Reshaping a nanobody against a 4'-phosphopantetheinyl transferase

The surface this nanobody covers is a largely helical patch, with nonpolar and charged side chains close together. It belongs to the target, a 4'-phosphopantetheinyl transferase superfamily protein from Bacteroidales. All structures and binding changes here are computed, and none is confirmed by measurement.

Target sequence: MLRINDNIETVSEDTLIAEMALLPQWRRQEALRYKHMTGRRESVMAFRLLQEMTGIRDLEFVIGEHGKPSIKGHPELHFNLSHCHCAVACAVDDAPVGVDIERVGRYKRFLAECTLSDDEFHHIHYSSPDTSVPRPSAETDLLFTVLWTKKEALIKLLGIGIGSAEHIRNVLADYDGKVLFDTVVDKSGRYVCTEARFLSCAKLLMFGKKQ

Starting nanobody: QVQLQESGGGLVQAGGSLRLSCAASGGTSSIRAMAWFRQAPGKAREFAAGIVVSSGYTDYEDSVKGRFTISRDNAKNTMYLQMNSLKPEDTAVYYCAAFADRPIGSLDLEVLKDYWGKGTQVTVSS

Here is the predicted structure of the unmutated complex.
């Protein structure tokens, strides 16, 4: 299950203090280490969303030998958190999950040239594979943000159960039948959020066996 | 495996010019783009100029636009930064960076690069 709280920019300092009182003490202390209200707000509101989704008030994390956090006493619950300046996202599932949320408006051509495959680059700039008709710049920015959230969500998903992910190049086609992407675009165009999941438990068994 | 070597730094008076070079060697066929970053004393490293290998597309930080020109010699696998009308605020260590075809976990260009040079000092006196 994926939840998004996209009203975090309006959270007052007084409201944030009240929300911090609902955190476990260890998490409240971590939140107080943030120097800026923006980062503190994002951190607190993301954890609060996890508490609401799980119904667990006194969450504690256990860091496994593979660097993956789990919820103490609930190893069957998988979760992932992401935030940007305007929103926080939380995914909770009974299998590994990745989530990424990003603000629209971060497109730069140099960045796209550095990070996208040729197929992905063509896709965000042109309306079809066989035309040279360019998309409007706002559409390119949105599609870039969609591809970026897919790549980030996938990295977070694979970082749970897969060693080297150096070959993650083309999220348009390379993961068909392997990974399910679920992308949410904010109705007012502020952000994009993508959740990534494995399509089959059989693939977890394959990756878990020595071959 | 890509290796980057910068040269051309030094001391120059305000209004003067310098040309930085970055020679790339090793597995250079994987390089998609190259860039210059700079780090002034007490500041974070920041993007200054970049060039895309295949398209020749160039990009510049606003503070250097019109004064700095990035270029690349394909035959030598060498990137250049022509710096004109230098100001004391251009004083920094200048780093060459290269970007390869890999998954990347950040929108920050400083994290996105795969290879760094060792840097070359540029000092602009008033």
């Amino acid at each position: 299950m994926l939840r998004i709280n996209d009203n975090i920019e309006t959270v007052s300092e007084d409201t944030l203090i009240a929300e911090m009182a609902l955190l476990p003490q260890w998490r409240r202390q971590e939140a107080l280490r943030y120097k800026h209200m923006t980062g503190r707000r994002e951190s607190v509101m993301a954890f609060r969303l996890l508490q609401e989704m799980t119904g667990i008030r006194d969450l504690e994390f256990v860091i496994g030998e593979h660097g993956k956090p789990s919820i103490k006493g609930h190893p069957e619950l998988h979760f992932n958190l992401s935030h940007c300046h305007c929103a926080v996202a939380c995914a909770v599932d009974d299998a590994p999950v990745g989530v990424d949320i990003e603000r629209v408006g971060r497109y730069k051509r140099f960045l796209a040239e550095c990070t996208l495959s040729d197929d992905e680059f063509h896709h965000i700039h042109y309306s079809s594979p066989d035309t040279s008709v360019p998309r409007p710049s706002a559409e390119t920015d949105l599609l870039f943000t969609v591809l970026w959230t897919k790549k980030e969500a996938l990295i977070k998903l694979l970082g749970i159960g897969i060693g080297s992910a150096e070959h993650i190049r083309n999220v348009l086609a390379d993961y068909d039948g392997k990974v399910l992407f679920d992308t949410v675009v904010d109705k007012s165009g502020r952000y994009v959020c993508t959740e990534a999941r494995f399509l089959s438990c059989a693939k977890l068994l394959m990756f878990g066996k020595k071959q | 495996q890509v290796q980057l070597q910068e040269s051309g730094g030094g001391l120059v008076q305000a209004g003067g010019s310098l040309r930085l070079s970055c020679a790339a060697s090793g597995g250079t066929s994987s390089i998609r783009a190259m860039a210059w970053f700079r780090q002034a004393p007490g500041k974070a490293r920041e993007f200054a100029a970049g060039i895309v290998v295949s398209s020749g597309y160039t990009d510049y930080e606003d503070s250097v636009k019109g004064r700095f020109t990035i270029s690349r010699d394909n035959a030598k696998n060498t990137m250049y930064l022509q710096m004109n009308s230098l100001k004391p605020e251009d004083t920094a260590v200048y780093y060459c960076a290269a970007f390869a075809d890999r998954p990347i976990g950040s929108l920050d260009l400083e994290v996105l690069k795969d290879y760094w040079g060792k840097g070359t000092q540029v000092t602009v006196s008033s």

Numbering runs sequentially along each chain and follows no antibody scheme. At the start, the binder's CDR2 lies over target F110, while CDR3 reaches toward target L111, F144 and W148. Every mutation is in the binder, and each mutant is compared with the baseline, the best design so far.

Problem: Consider D101N in CDR3. Does it raise, lower or preserve binding?

Solution: It raises predicted binding and becomes the baseline. The aspartate has no lasting target contact, while the asparagine grazes target E166. Binder S106 loses a backbone hydrogen bond to target E152, but removing a negative charge near an acidic residue may outweigh that.

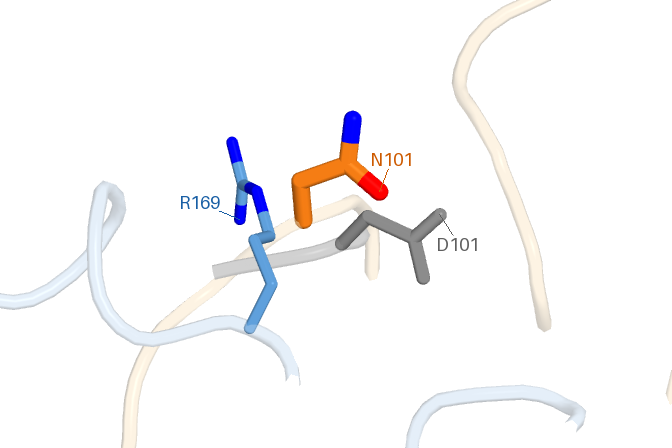
D101N is shown with target R169, with the old side chain gray, the new one orange and target residues blue, as in all close-ups. These views use one predicted model apiece and draw its polar contacts as dashes; only those that persist from model to model count as bonds in the text.

Problem: What would you expect from I104W, G105S and L112M in CDR3?

Solution: Expect much weaker binding. Baseline I104 rests against target K151 and E152, G105 brushes E152, and L112 meets target L111, T115 and W148. The mutant has no reliable modelled placement, so the cause is unclear.

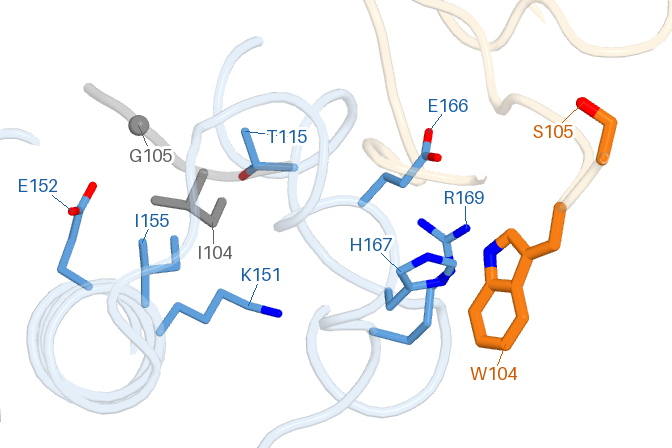
I104W and G105S are overlaid on the baseline pose with target K151, E152 and I155.

Problem: What happens with R32Y in CDR1 plus L109Q and L112P in CDR3?

Solution: Predicted binding gets far weaker. Binder R32 hydrogen-bonds to the target backbone at E113 and L116, and both leucines contact target L111. No dependable complex emerges, perhaps because the guanidinium group and two hydrophobic contacts go at once.

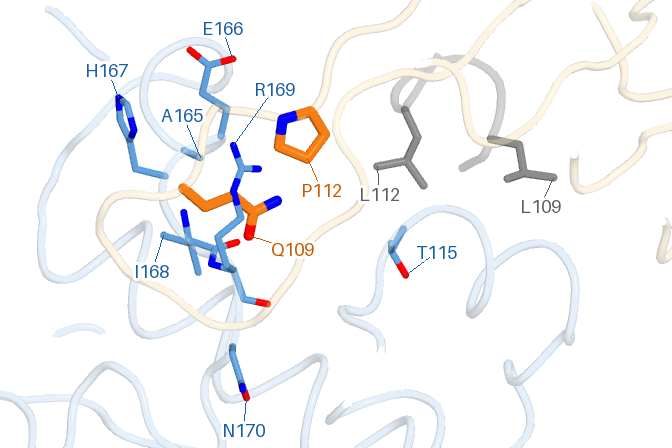
L112P and L109Q are overlaid on the baseline pose with target T115, A165 and I168.

Problem: Consider P103W in CDR3. Is binding raised, lowered or preserved?

Solution: Lowered, by prediction. Proline contacts target A165, whereas tryptophan lies against target W148, K151, E152 and I155. The wider contact does not explain the decline, though the large indole may fit awkwardly.

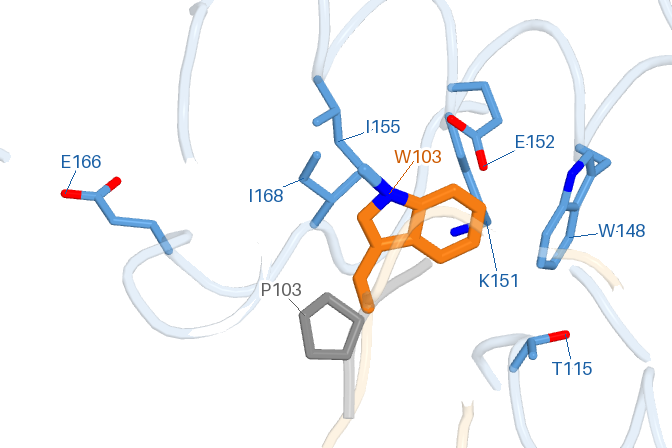
P103W is shown with target W148, K151, E152 and I155.

Problem: What would you expect if V52I in CDR2 joined N101L and I104S in CDR3?

Solution: Expect a large drop in binding. Binder V52 sits against target F110 and E113, N101 skims target E166, and I104 meets target K151 and E152. The mutant cannot be placed with confidence, and no single mutation can be blamed.

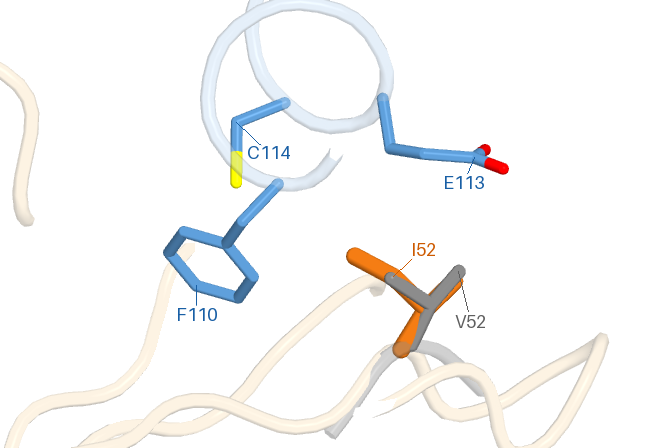
V52I is shown with target F110, E113 and C114.

Problem: What happens if we go with R32K and I104L?

Solution: Predicted binding gets weaker. Arginine's hydrogen bonds to the target backbone give way to lysine's light touch on C114 and L116. Position 104 shifts from target K151 and E152 to I155, and binder L112 leaves target T115. Lysine keeps the charge but may not bridge backbone carbonyls as well, although its effect is not isolated.

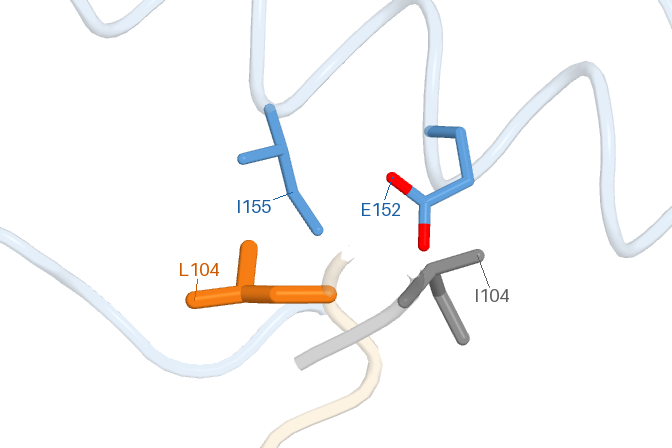
I104L is shown with target E152 and I155, the old binder overlaid on the new pose.

Problem: Consider P103F, I104S and K113F in CDR3. Do they raise, lower or preserve binding?

Solution: They raise predicted binding, and all three enter the baseline. F103 keeps proline's contact with target A165 and adds T115, W148, K151, E152 and I155. S104 gives up target K151 and E152 and just reaches I162. Binder F113 meets target F110, where lysine had no stable contact.

Binder R32 also gains a hydrogen bond to the target backbone at C114 and binder Y57 reaches target E113, while binder A33 and F99 leave target F110 and binder L112 leaves target W148. The two new rings plausibly bury more nonpolar surface, but the credit is shared among the mutations.

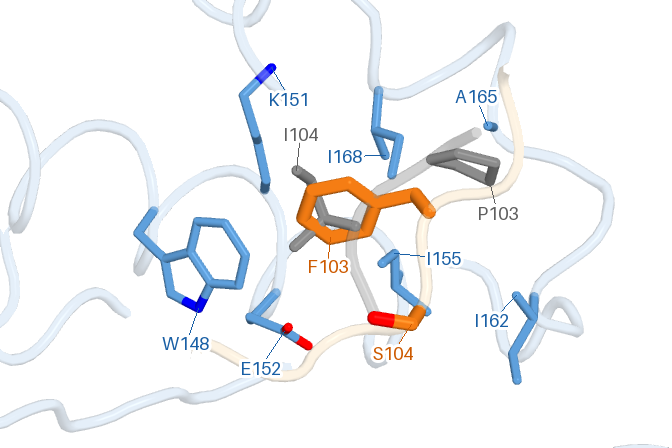
P103F and I104S are shown with target W148, K151, E152, I155 and I162.

Problem: What would you expect from G105S alone?

Solution: Expect roughly unchanged binding, so glycine stays. It brushes target W148 and E152, and serine brushes only E152. This position seems to contribute little with either residue.

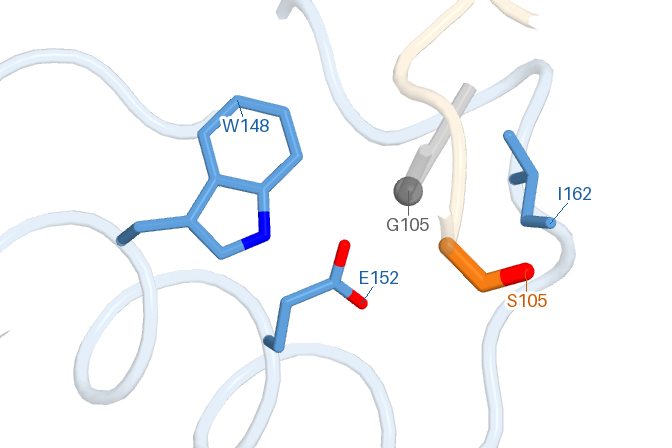
G105S is shown with target W148, E152 and I162.

Problem: What happens with S55P in CDR2 plus L107G and D108S in CDR3?

Solution: Predicted binding falls sharply. Proline loses serine's hydrogen bond to target E113. Leucine's contacts with target E102, R106, L111, F144 and W148 shrink to a backbone hydrogen bond with R106, and S108 cannot keep aspartate's salt bridge to R106. Binder R32 also loses its bond to target C114. Emptying the leucine's pocket is a likely cost, though one of several.

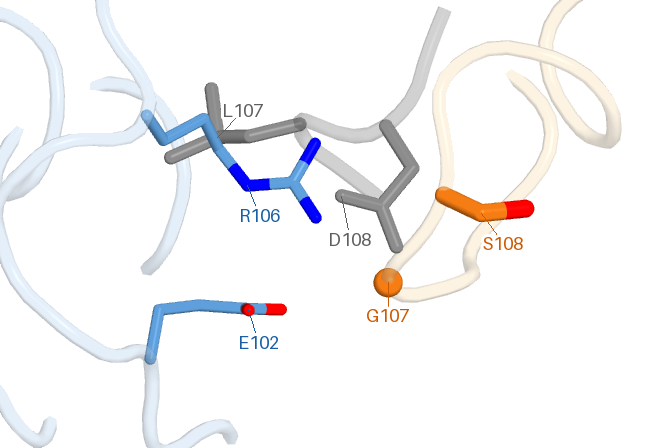
L107G and D108S are shown with target E102 and R106, the old binder overlaid on the new pose.

Problem: Consider S106K in CDR3. Does binding rise, fall or hold?

Solution: It is predicted to hold, and the baseline stands. Serine skims target W148 and E152, while lysine forms a salt bridge with target E102 and hydrogen-bonds to the target backbone at H83 and I101. Binder L107 gains backbone hydrogen bonds but leaves target L111, and binder R32 releases target C114. Gains and losses may cancel.

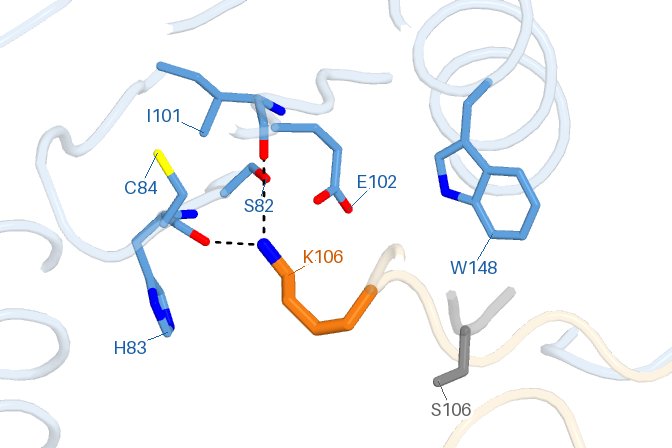
S106K is shown with target H83, I101 and E102.

Problem: What would you expect from Y57L in CDR2?

Solution: Expect weaker binding. Both side chains touch target R109, F110 and E113. Binder L107 leaves target L111, but other contacts appear, including a salt bridge from binder E61 to target K108. The contacts do not explain the decline.

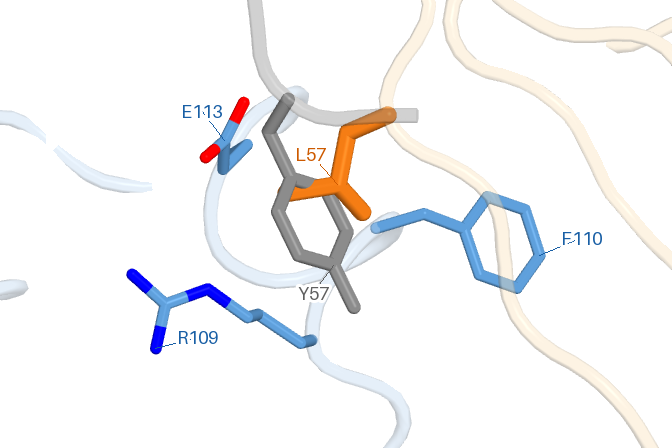
Y57L is shown with target R109, F110 and E113.

Problem: What happens if we go with S55N and Y57V?

Solution: Predicted binding is roughly unchanged, and neither is kept. Asparagine preserves serine's hydrogen bond to target E113, while valine keeps only E113 of tyrosine's partners. Binder L107 again leaves target L111. New contacts may compensate: binder A33 meets target F110, V52 meets target C114, and D59 hydrogen-bonds to the target backbone at R109.

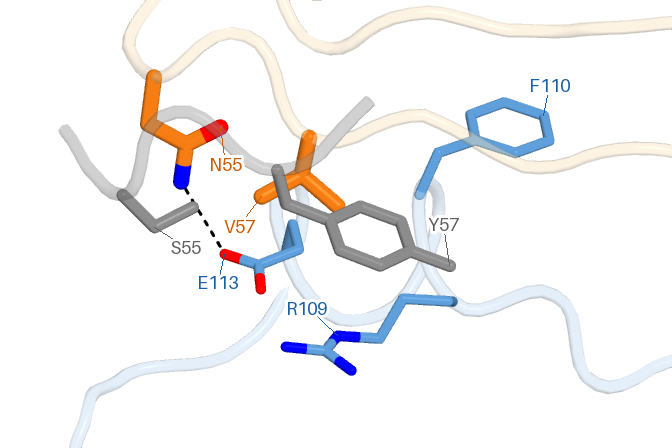
Y57V and S55N are shown with target R109, F110 and E113.

Problem: Consider S55D with L109Y. Do they raise, lower or preserve binding?

Solution: They lower predicted binding greatly. Aspartate replaces the hydrogen bond to target E113 with a nearby like charge. Tyrosine keeps leucine's contacts with target F110 and L111, but binder R32 loses its bond to target C114 and binder D108 its salt bridge to target R106. Repulsion is plausible, though the larger tyrosine may contribute.

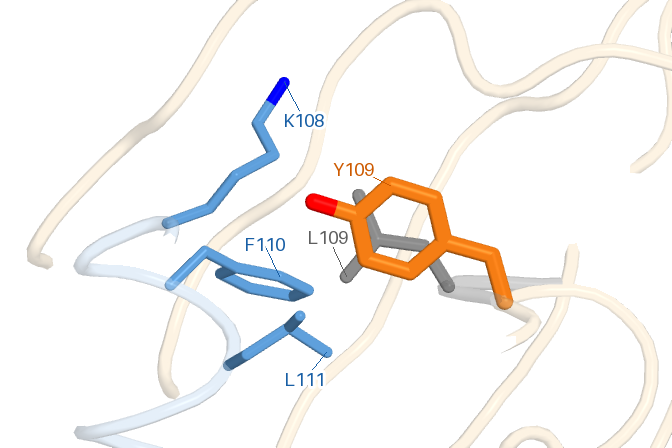
L109Y is shown with target K108, F110 and L111.

Problem: What would you expect from G50F and Y57W in CDR2?

Solution: Expect far weaker binding. Binder G50 only grazes target F110, which Y57 contacts along with R109 and E113. The mutant finds no credible position, possibly because two enlarged side chains crowd F110.

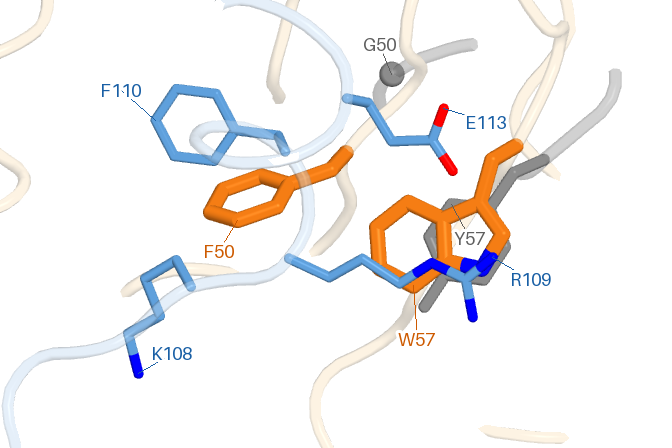
Y57W and G50F are shown with target R109, F110 and E113.

Problem: What happens with R32K, F99A and F113R?

Solution: Predicted binding gets much weaker. In the baseline, R32 hydrogen-bonds to the target backbone at C114 and L116, CDR3's F99 touches target C114, and F113 lies against target F110. With no trustworthy model of the mutant complex, the three effects cannot be separated.

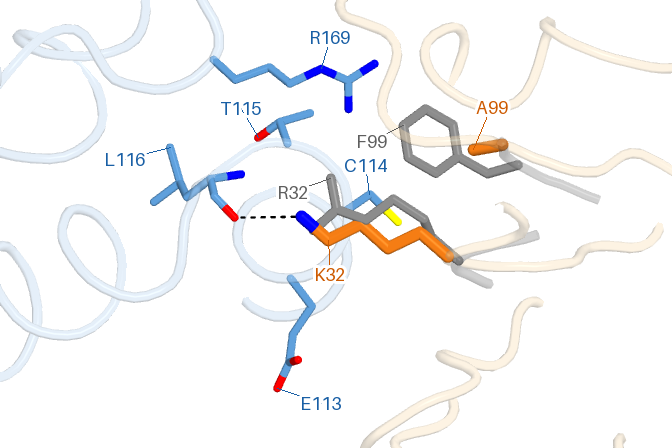
R32K and F99A are shown with target E113, C114 and L116.

Problem: Consider F99A with L107F. Is binding raised, lowered or preserved?

Solution: Raised, by prediction, and both join the baseline. Alanine gives up the contact with target C114, while F107 keeps all of leucine's partners: target E102, R106, L111, F144 and W148. Binder A33 regains target F110 as framework F47 leaves it, and binder D108 loses its salt bridge. The ring may fill this partly aromatic pocket better, though neither mutation is tested alone.

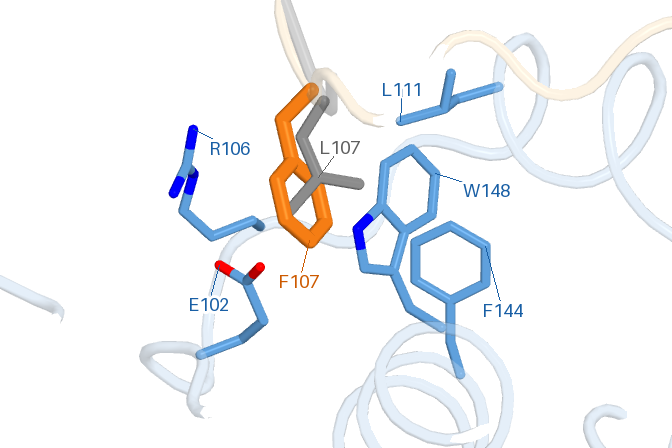
L107F is shown with target E102, R106, L111, F144 and W148.

Problem: What would you expect from D59I in CDR2 with F107E?

Solution: Expect a steep loss of binding. Binder D59 lies against target F110, and F107 occupies the pocket by target F144 and W148. The mutant's placement is uncertain, but a carboxylate probably suits neither those rings nor neighbouring target E102.

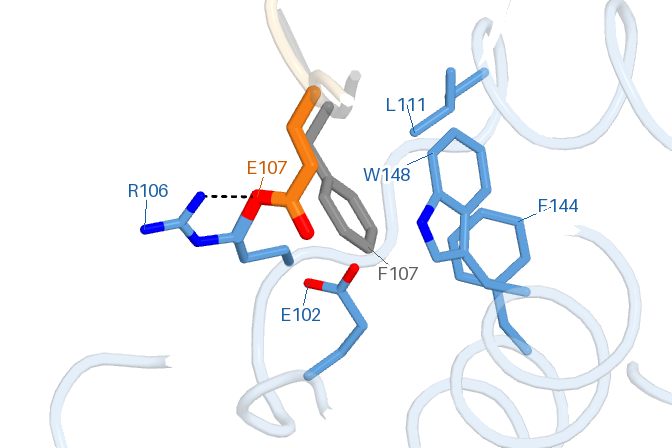
F107E is shown with target E102, R106, L111, F144 and W148.

Problem: What happens if we go with F107W and F113K?

Solution: Predicted binding gets far weaker, and no convincing complex forms in the model. Tryptophan may overfill the pocket that holds F107, and lysine removes the ring resting on target F110. Either could be responsible.

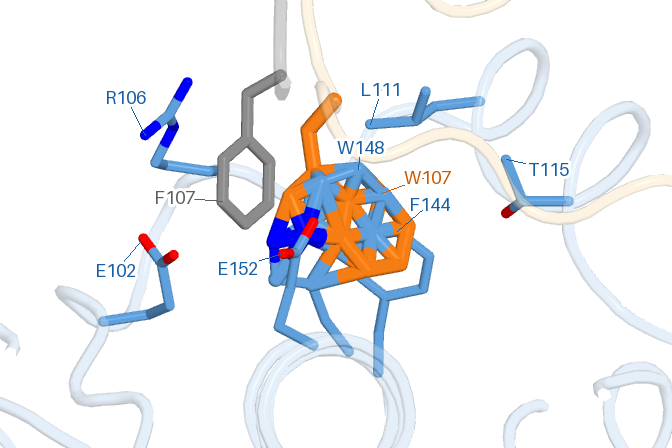
F107W is shown with target E102, R106, L111, F144 and W148.

The best design carries F99A, D101N, P103F, I104S, L107F and K113F. It is predicted to bind far better than the start, with moderate confidence in the modelled interface.

Final nanobody: QVQLQESGGGLVQAGGSLRLSCAASGGTSSIRAMAWFRQAPGKAREFAAGIVVSSGYTDYEDSVKGRFTISRDNAKNTMYLQMNSLKPEDTAVYYCAAAANRFSGSFDLEVLFDYWGKGTQVTVSS

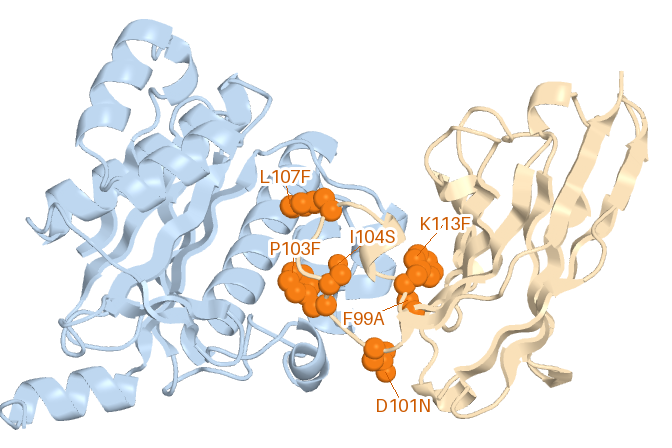
The final complex has the target pale blue, the binder pale orange and side chains that differ from the start as orange spheres.

On this target, the predictions favor moderately sized hydrophobic side chains at three sites. Binder F107 fills the pocket by target L111, F144 and W148. Binder F103 lies across target W148, K151, E152 and I155. Binder A33, V52, Y57, L109 and F113 surround target F110. All three phenylalanines arrive with other mutations, so their individual worth is inferred.

Among polar residues, the predictions favor arginine at binder position 32 for the target backbone, a neutral hydrogen-bond donor at 55 for target E113, and asparagine over aspartate at 101. They disfavor tryptophan at 103 and leucine at 57. From combined mutants, they also caution against acids at 55 or 107, glycine or tryptophan at 107, and extra bulk at 50 and 57 together. Added contacts, even a salt bridge, do not by themselves improve predicted binding.